Tuning an antibody against a BolA family protein

The target is a BolA family protein from Methylotenera: MLSAQQLETYITQNLACDYIKVLGDDGTHFEAVIVSPEFVGKTMIKQHQLVYAALGDRMRAEIHALSMRTLTPEAWLKLQGGN

The starting design is an antibody Fv: VH: EVQLQQSGPELVQPGASVKISCKTSGYSFTSDIMHWVKQSHGKSLEWIGGILGYNGKTSYKQSFKDKATLTVDKSSSTAYMELNSLTSEDSAVYYCATNNWEYWGQGTLVTVSA VL: DILLTQSPAILSVSPGERVSFSCRASQSVGKYLHWFQQRINGSPRLLIEYAKSLQSGIPSRFSGSGSGTDFTLTINSVESEDIADYYCQQTDSGPATFGSGTKLEIK

Here is the predicted structure of the unmutated complex.
């Protein structure tokens, strides 16, 4: 069974993260908050593609659903203030 | 181990300013947000704002935009908050905290005397 | 700003009892609700992130549940060291906000 901690490890090994948290109690449905400077200048679709690339193709079969909030460091800071 | 050491308590007069320091050790300061929080006596915690350590960009709760100024000194790994034009309503304990809220400073008591 | 209402304001229990703390948000915050402990003269201590995720070093007697607007922190067998104020916090929508707090007393 795939764990949230395993996903965090796989992602951070291949994507620079200022902050990451993966949640998933059932081993197949996951939610993530990922803050990375590598997201700067990229659309949400491109940001999500970077996360999936960090996980590798074989991980797709083990993850039933992954909901992601992807943010640049500045976007993360602005979110804290509501601006 | 991560530690946030805040400057000591302040007793000040109305209309004055105070600058609180938060010195960090045990982690990289450059990519982390430092949060600042107010806790008035007998009241809950209130987010003041945050600062991104590597470029000094800030975000403030609207009610604190004209009250608080956040800065960082990367060479000393120290974050600062300056509170201006103090009134009795500013008497509180002020905390700094790391981006993930896991580590907090010990708090700085500010007392504004009449 | 999202208002977090905690109830009751004071819980008074005996050692070994199960206790639950309630936090209600004025609008959905999804799972972006966190719990803190603050002992007298102490700084806030993060107990639970994202409604249910127990922080490293926090005793397993603490647990969290809920999503959306209604959240619960539970201590399944209260110990004397648990005397503290407990706060919920949301980070779904800025500014980050904290609940009014619940004081835990031991009889």
């Amino acid at each position: 069974m795939l764990s949230a901690q395993q996903l965090e490890t796989y992602i951070t090994q291949n994507l620079a993260c200022d902050y990451i948290k993966v949640l998933g109690d059932d081993g197949t449905h996951f939610e993530a908050v990922i803050v990375s400077p590598e997201f700067v200048g990229k659309t949400m679709i491109k940001q999500h593609q970077l996360v999936y690339a960090a996980l590798g193709d074989r991980m797709r079969a083990e993850i039933h659903a992954l909901s992601m909030r992807t943010l640049t460091p500045e976007a993360w800071l602005k979110l804290q203030g509501g601006n | 181990e991560v530690q946030l050491q805040q400057s000591g308590p302040e007793l000040v007069q109305p209309g004055a300013s105070v600058k609180i320091s938060c010195k960090t050790s045990g982690y990289s300061f450059t990519s982390d947000i430092m949060h600042w929080v107010k806790q008035s006596h007998g009241k809950s915690l209130e987010w003041i704002g945050g600062i991104l350590g590597y470029n000094g960009k800030t975000s403030y709760k609207q009610s604190f935009k004209d009250k608080a100024t956040l800065t960082v000194d990367k060479s000393s790994s120290t974050a600062y908050m300056e509170l201006n034009s103090l009134t009795s309503e500013d008497s509180a304990v002020y905390y700094c905290a790391t981006n993930n809220w896991e580590y907090w400073g010990q708090g700085t008591l500010v007392t504004v005397s009449a | 700003d999202i208002l977090l209402t905690q109830s009751p304001a004071i819980l008074s229990v005996s050692p070994g009892e199960r206790v639950s703390f309630s936090c209600r948000a004025s609008q959905s915050v999804g799972k972006y609700l966190h719990w803190f402990q603050q002992r007298i003269n102490g700084s806030p201590r993060l107990l639970i992130e994202y409604a249910k995720s127990l922080q490293s070093g926090i005793p397993s007697r603490f647990s969290g549940s809920g999503s959306g607007t209604d959240f619960t922190l539970t201590i399944n067998s209260v110990e004397s060291e648990d005397i503290a104020d407990y706060y919920c916090q949301q980070t779904d929508s800025g500014p980050a906000t904290f609940g009014s707090g619940t004081k835990l007393e031991i009889k």

The site spans a helical stretch of the target, P73 to G81, its tail, and strand residues including D18, Y19, K21, L23, V33 and R69. Antibody residues are marked VH or VL and numbered sequentially along each chain. All structures and outcomes here are computed, not measured. Each candidate is compared with the reference, the best design so far.

1. Problem: What does VH N100S with VL P95I do? VH N100 rests against target Y19, while VL P95 grazes target Q80 to G82. Solution: The candidate scores far below the starting design and has no reliable pose. Lost Y19 packing or a loop missing its rigid proline could be responsible.

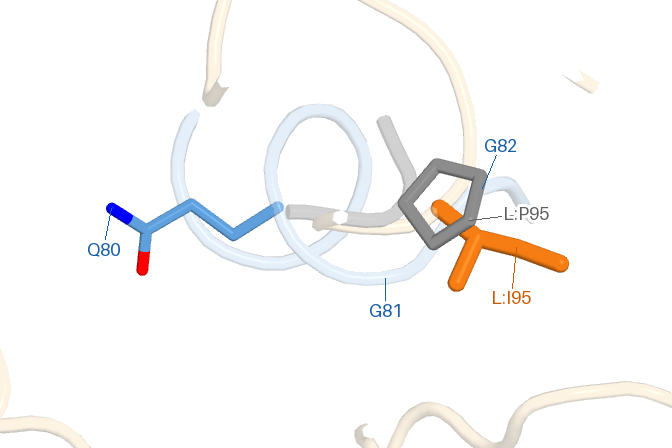
VL P95I near target Q80, G81 and G82, with the old side chain gray, the new one orange and the target blue. In every panel, a dashed line is a polar contact in that particular model; some don't hold up in repeat predictions, and the text doesn't count them.

2. Problem: How does VL A96N fare? This CDR-L3 alanine forms a backbone hydrogen bond with target Q80. Solution: It is predicted to improve binding and becomes the reference. Asparagine keeps that bond and adds another to Q80 through its side chain, the likely source of the gain.

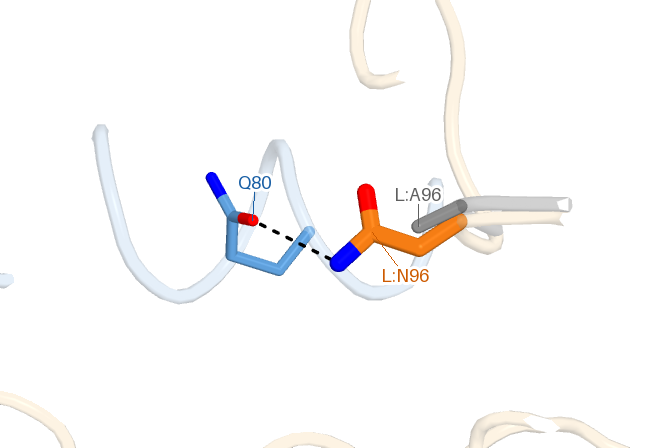
VL A96N beside target Q80.

3. Problem: What about VH N99S with VL N96S? These asparagines hydrogen-bond to target W76 and Q80, respectively. Solution: The pair ranks worse. VH S99 hardly reaches W76, and VL S96 keeps only the backbone bond. Serine is probably too short at one or both positions.

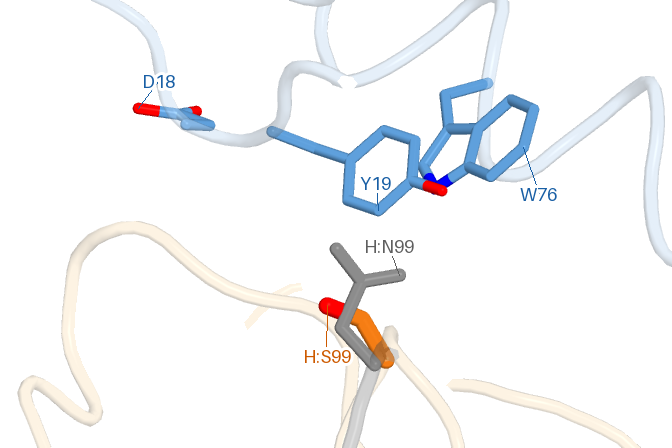
VH N99S with target D18, Y19 and W76.

4. Problem: How does the interface take VH H35R/S59F? VH H35 lies against target Q80, and VH S59 touches L77 and hydrogen-bonds to L77, G81 and N83. Solution: The change is predicted to be severely damaging. Arginine bonds to Q80 and phenylalanine packs against target E74, L77 and K78, but the serine's hydrogen bonds vanish. That loss, or the added bulk, may outweigh the new contacts.

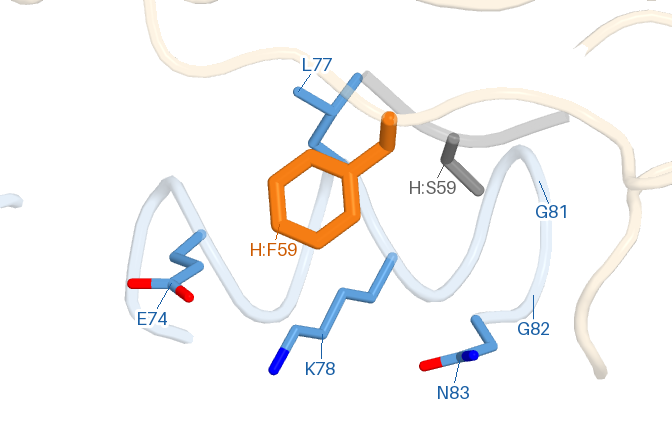
VH S59F among target E74, L77, K78 and G81 to N83.

5. Problem: What follows from VH F29S/I33L? In CDR-H1, F29 has no lasting target contact, while I33 packs against target W76 and L77. Solution: This candidate scores above the reference and replaces it. VH S29 stays clear of the target and VH L33 touches only L77, so the contacts do not explain the gain, and neither substitution can claim it alone.

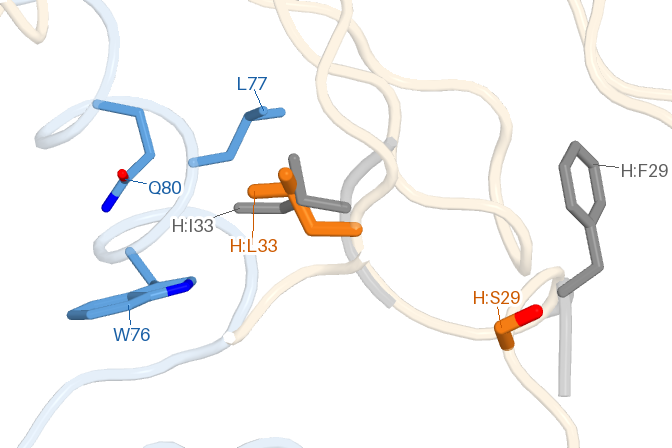
VH I33L and F29S, with target W76, L77 and Q80.

6. Problem: Where does VH N55S/N99D land? VH N55 hydrogen-bonds to target E74, and VH N99 to W76. Solution: It ranks about level, so the reference stays. Serine lets go of E74, as does VH L52, while aspartate keeps the W76 bond and adds packing. Either the E74 contacts matter little or the two substitutions offset each other.

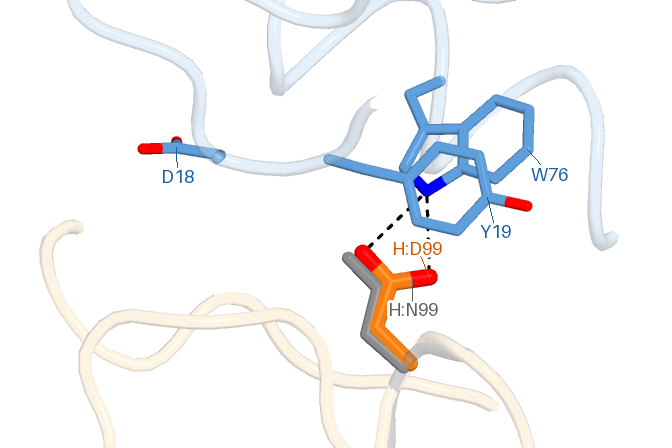
VH N99D with target D18, Y19 and W76.

7. Problem: What is the effect of VH L33M with VL Y50F? The leucine touches target L77; the tyrosine hydrogen-bonds to target Y19 and lies across K21, L23 and V33. Solution: Together they are predicted to impair binding. Methionine adds W76 packing and VH S31 gains bonds to target D18, but phenylalanine cannot bond to Y19. VH H35 also leaves target Q80, and VL K31 leaves E31. The missing hydroxyl is one plausible cause.

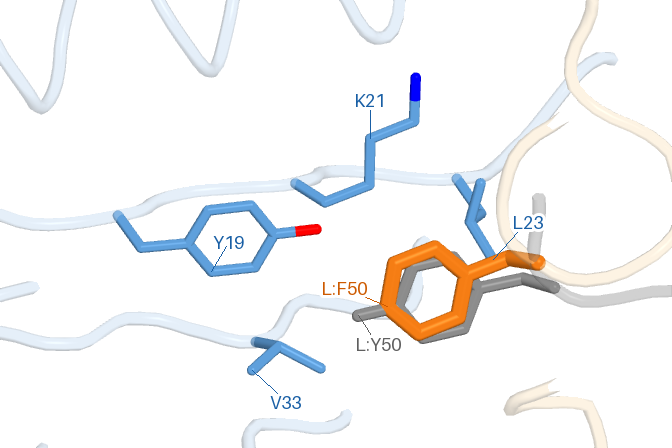
VL Y50F against target Y19, K21, L23 and V33.

8. Problem: What happens with VH K57N? This CDR-H2 lysine packs against target E74 and forms a salt bridge with it. Solution: The substitution is predicted to be tolerated, and the reference stands. Asparagine keeps the packing and supplies a hydrogen bond, suggesting that a neutral polar partner is enough.

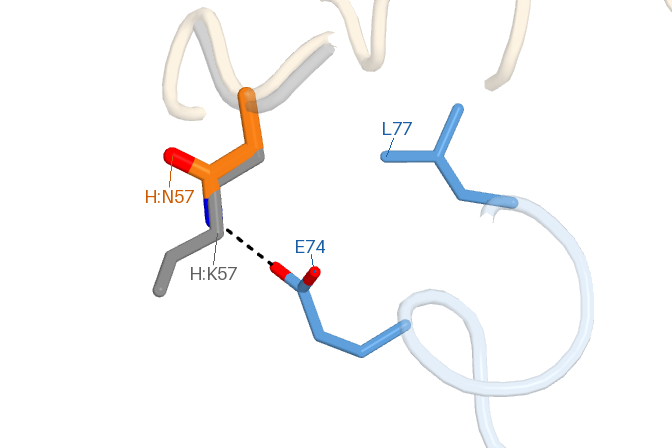
VH K57N near target E74 and L77.

9. Problem: How does VL Y32F compare? The CDR-L1 tyrosine sits against target V33 and R69. Solution: It scores about the same and is not kept. Phenylalanine makes both contacts, although VL Y50 loses touch with V33. The hydroxyl at this position appears dispensable.

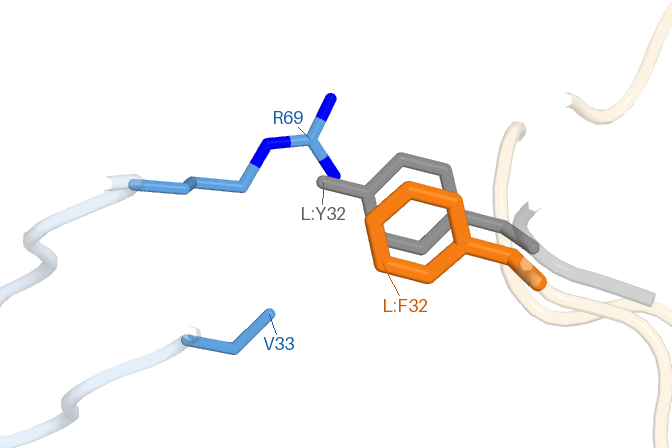
VL Y32F beside target V33 and R69.

10. Problem: And VL Y32F together with VH Y54S? Alongside the VL tyrosine's contacts with target V33 and R69, VH Y54 rests on target P73. Solution: The ranking is essentially unchanged, as is the reference. Serine loses P73, phenylalanine now only brushes its partners, and VL K31 leaves target E31. These contacts seem to contribute little.

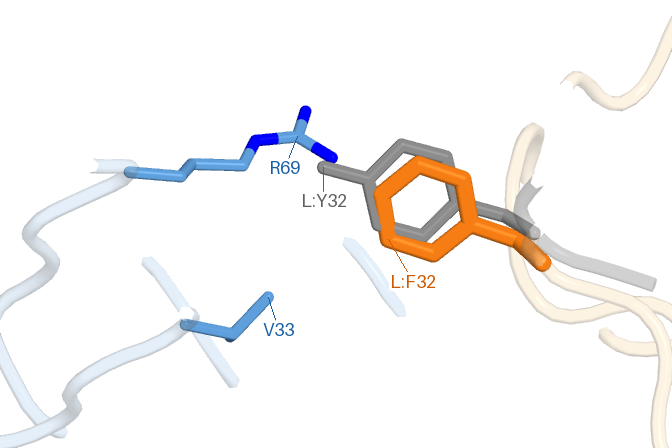
VL Y32F with target V33 and R69.

11. Problem: What does VL Y50R bring? This CDR-L2 tyrosine bonds to target Y19 and covers K21, L23 and V33. Solution: The candidate ranks far worse. Arginine still contacts those last three and bonds to the K21 backbone, but like phenylalanine it loses the Y19 bond. It also puts positive charge beside a lysine and two hydrophobic residues, which probably adds to the cost.

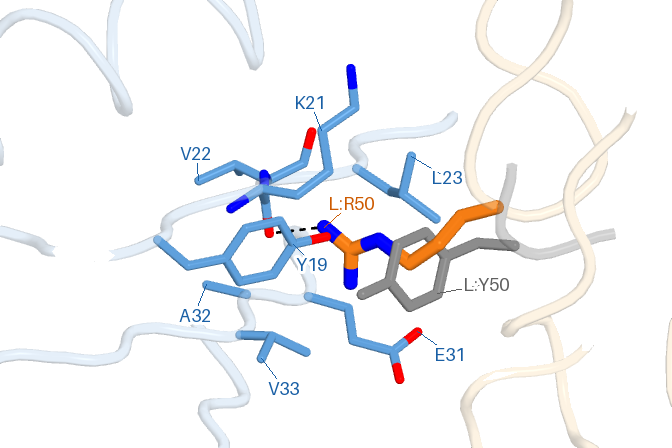
VL Y50R among target Y19, K21 to L23 and E31 to V33.

12. Problem: How does VH L52V/N99E perform? VH L52 packs against target P73, E74 and L77, and VH N99 bonds to W76. Solution: Predicted binding is badly impaired, and no dependable pose emerges. Valine may fall short of the helix, or glutamate may be too long where aspartate fitted.

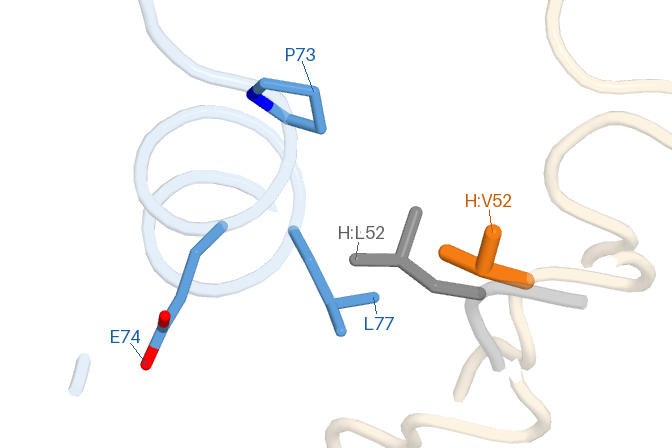
VH L52V near target P73, E74 and L77.

13. Problem: What comes of VH L33W/S59D? Both original residues lie against target L77. Solution: The pair scores far below the reference, with no trustworthy pose to inspect. Tryptophan could crowd the helix, and aspartate would place a charge beside a hydrophobic side chain.

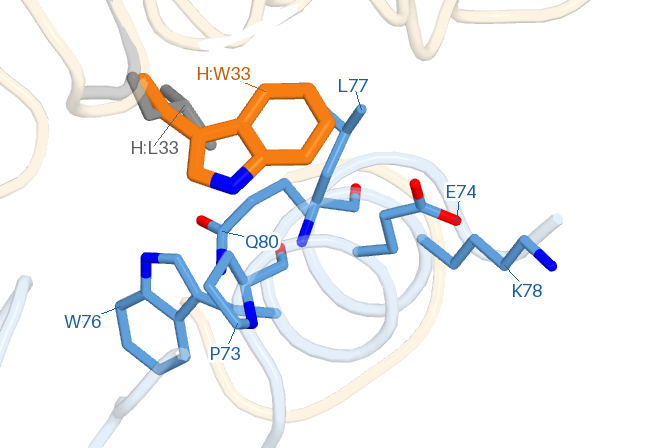
VH L33W laid onto the reference pose, with target P73, E74, W76 to K78 and Q80.

14. Problem: What about VH D32N with VL Q55V? The aspartate only skims target D18, and the glutamine only skims K21. Solution: The combination is predicted to be advantageous and becomes the reference. Asparagine packs against D18 and bonds to its backbone. Valine makes no lasting contact, though VL E49 gains packing on K21. Relief of repulsion between two aspartates is a plausible reason, but neither substitution is tested alone.

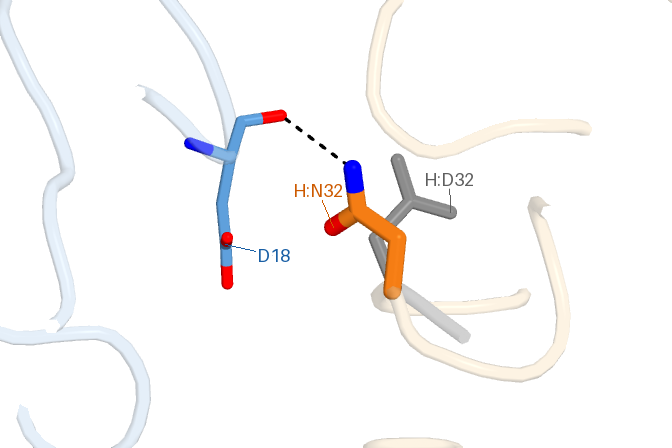
VH D32N beside target D18.

15. Problem: How does VH S28T with VL G94A rank? The serine has no stable target contact, and the glycine lightly touches target L79 to G82. Solution: It ranks worse. Threonine stays clear of the target, alanine presses against G81, and VH N99 gains packing on W76. These contacts do not explain the drop, though CDR-L3 may need glycine's flexibility.

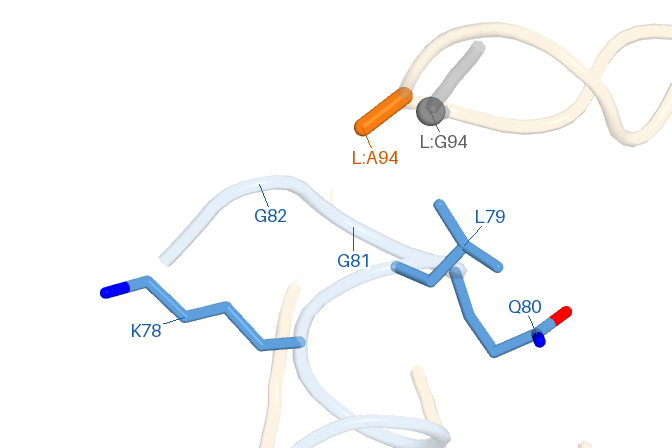
VL G94A near target K78 to G82.

The best design is candidate 14, which carries VH F29S/D32N/I33L and VL Q55V/A96N. It ranks far better than the start, with a confidently predicted interface: VH: EVQLQQSGPELVQPGASVKISCKTSGYSSTSNLMHWVKQSHGKSLEWIGGILGYNGKTSYKQSFKDKATLTVDKSSSTAYMELNSLTSEDSAVYYCATNNWEYWGQGTLVTVSA VL: DILLTQSPAILSVSPGERVSFSCRASQSVGKYLHWFQQRINGSPRLLIEYAKSLVSGIPSRFSGSGSGTDFTLTINSVESEDIADYYCQQTDSGPNTFGSGTKLEIK

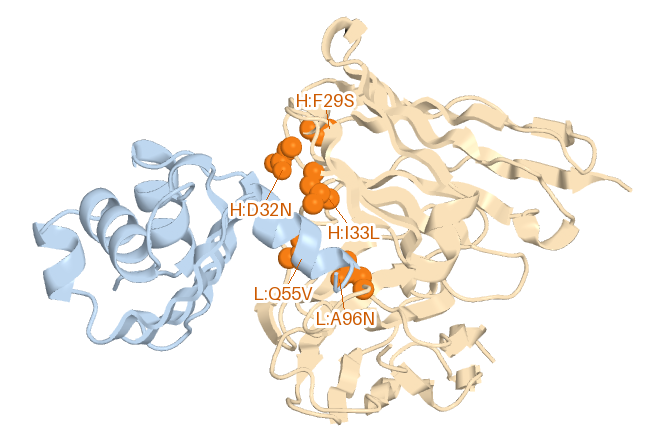
The final complex, with the target pale blue, the antibody pale orange and the side chains that differ from the start as orange spheres.

What does this target want? The clearest preferences in the predictions are asparagine at VL 96, bonding to target Q80, and tyrosine at VL 50, bonding to Y19 while covering K21, L23 and V33. Nearby, VL E49 and S53 give target K21 acidic and polar partners.

Evidence from paired substitutions is less certain. It favors moderate hydrophobic side chains, leucine at VH 33 and 52, against target L77, with a small serine at VH 59 and histidine at VH 35 beside Q80. It also points to neutral asparagine at VH 32 facing target D18, asparagine or aspartate at VH 99 for W76, and asparagine at VH 100 against Y19. There appears to be more freedom at VH 54, 55 and 57 and VL 32.

The predictions argue against arginine at VL 50 and, more tentatively, against added bulk or charge around the target's helix and replacing VL G94 or P95. Extra contacts alone do not guarantee better predicted binding.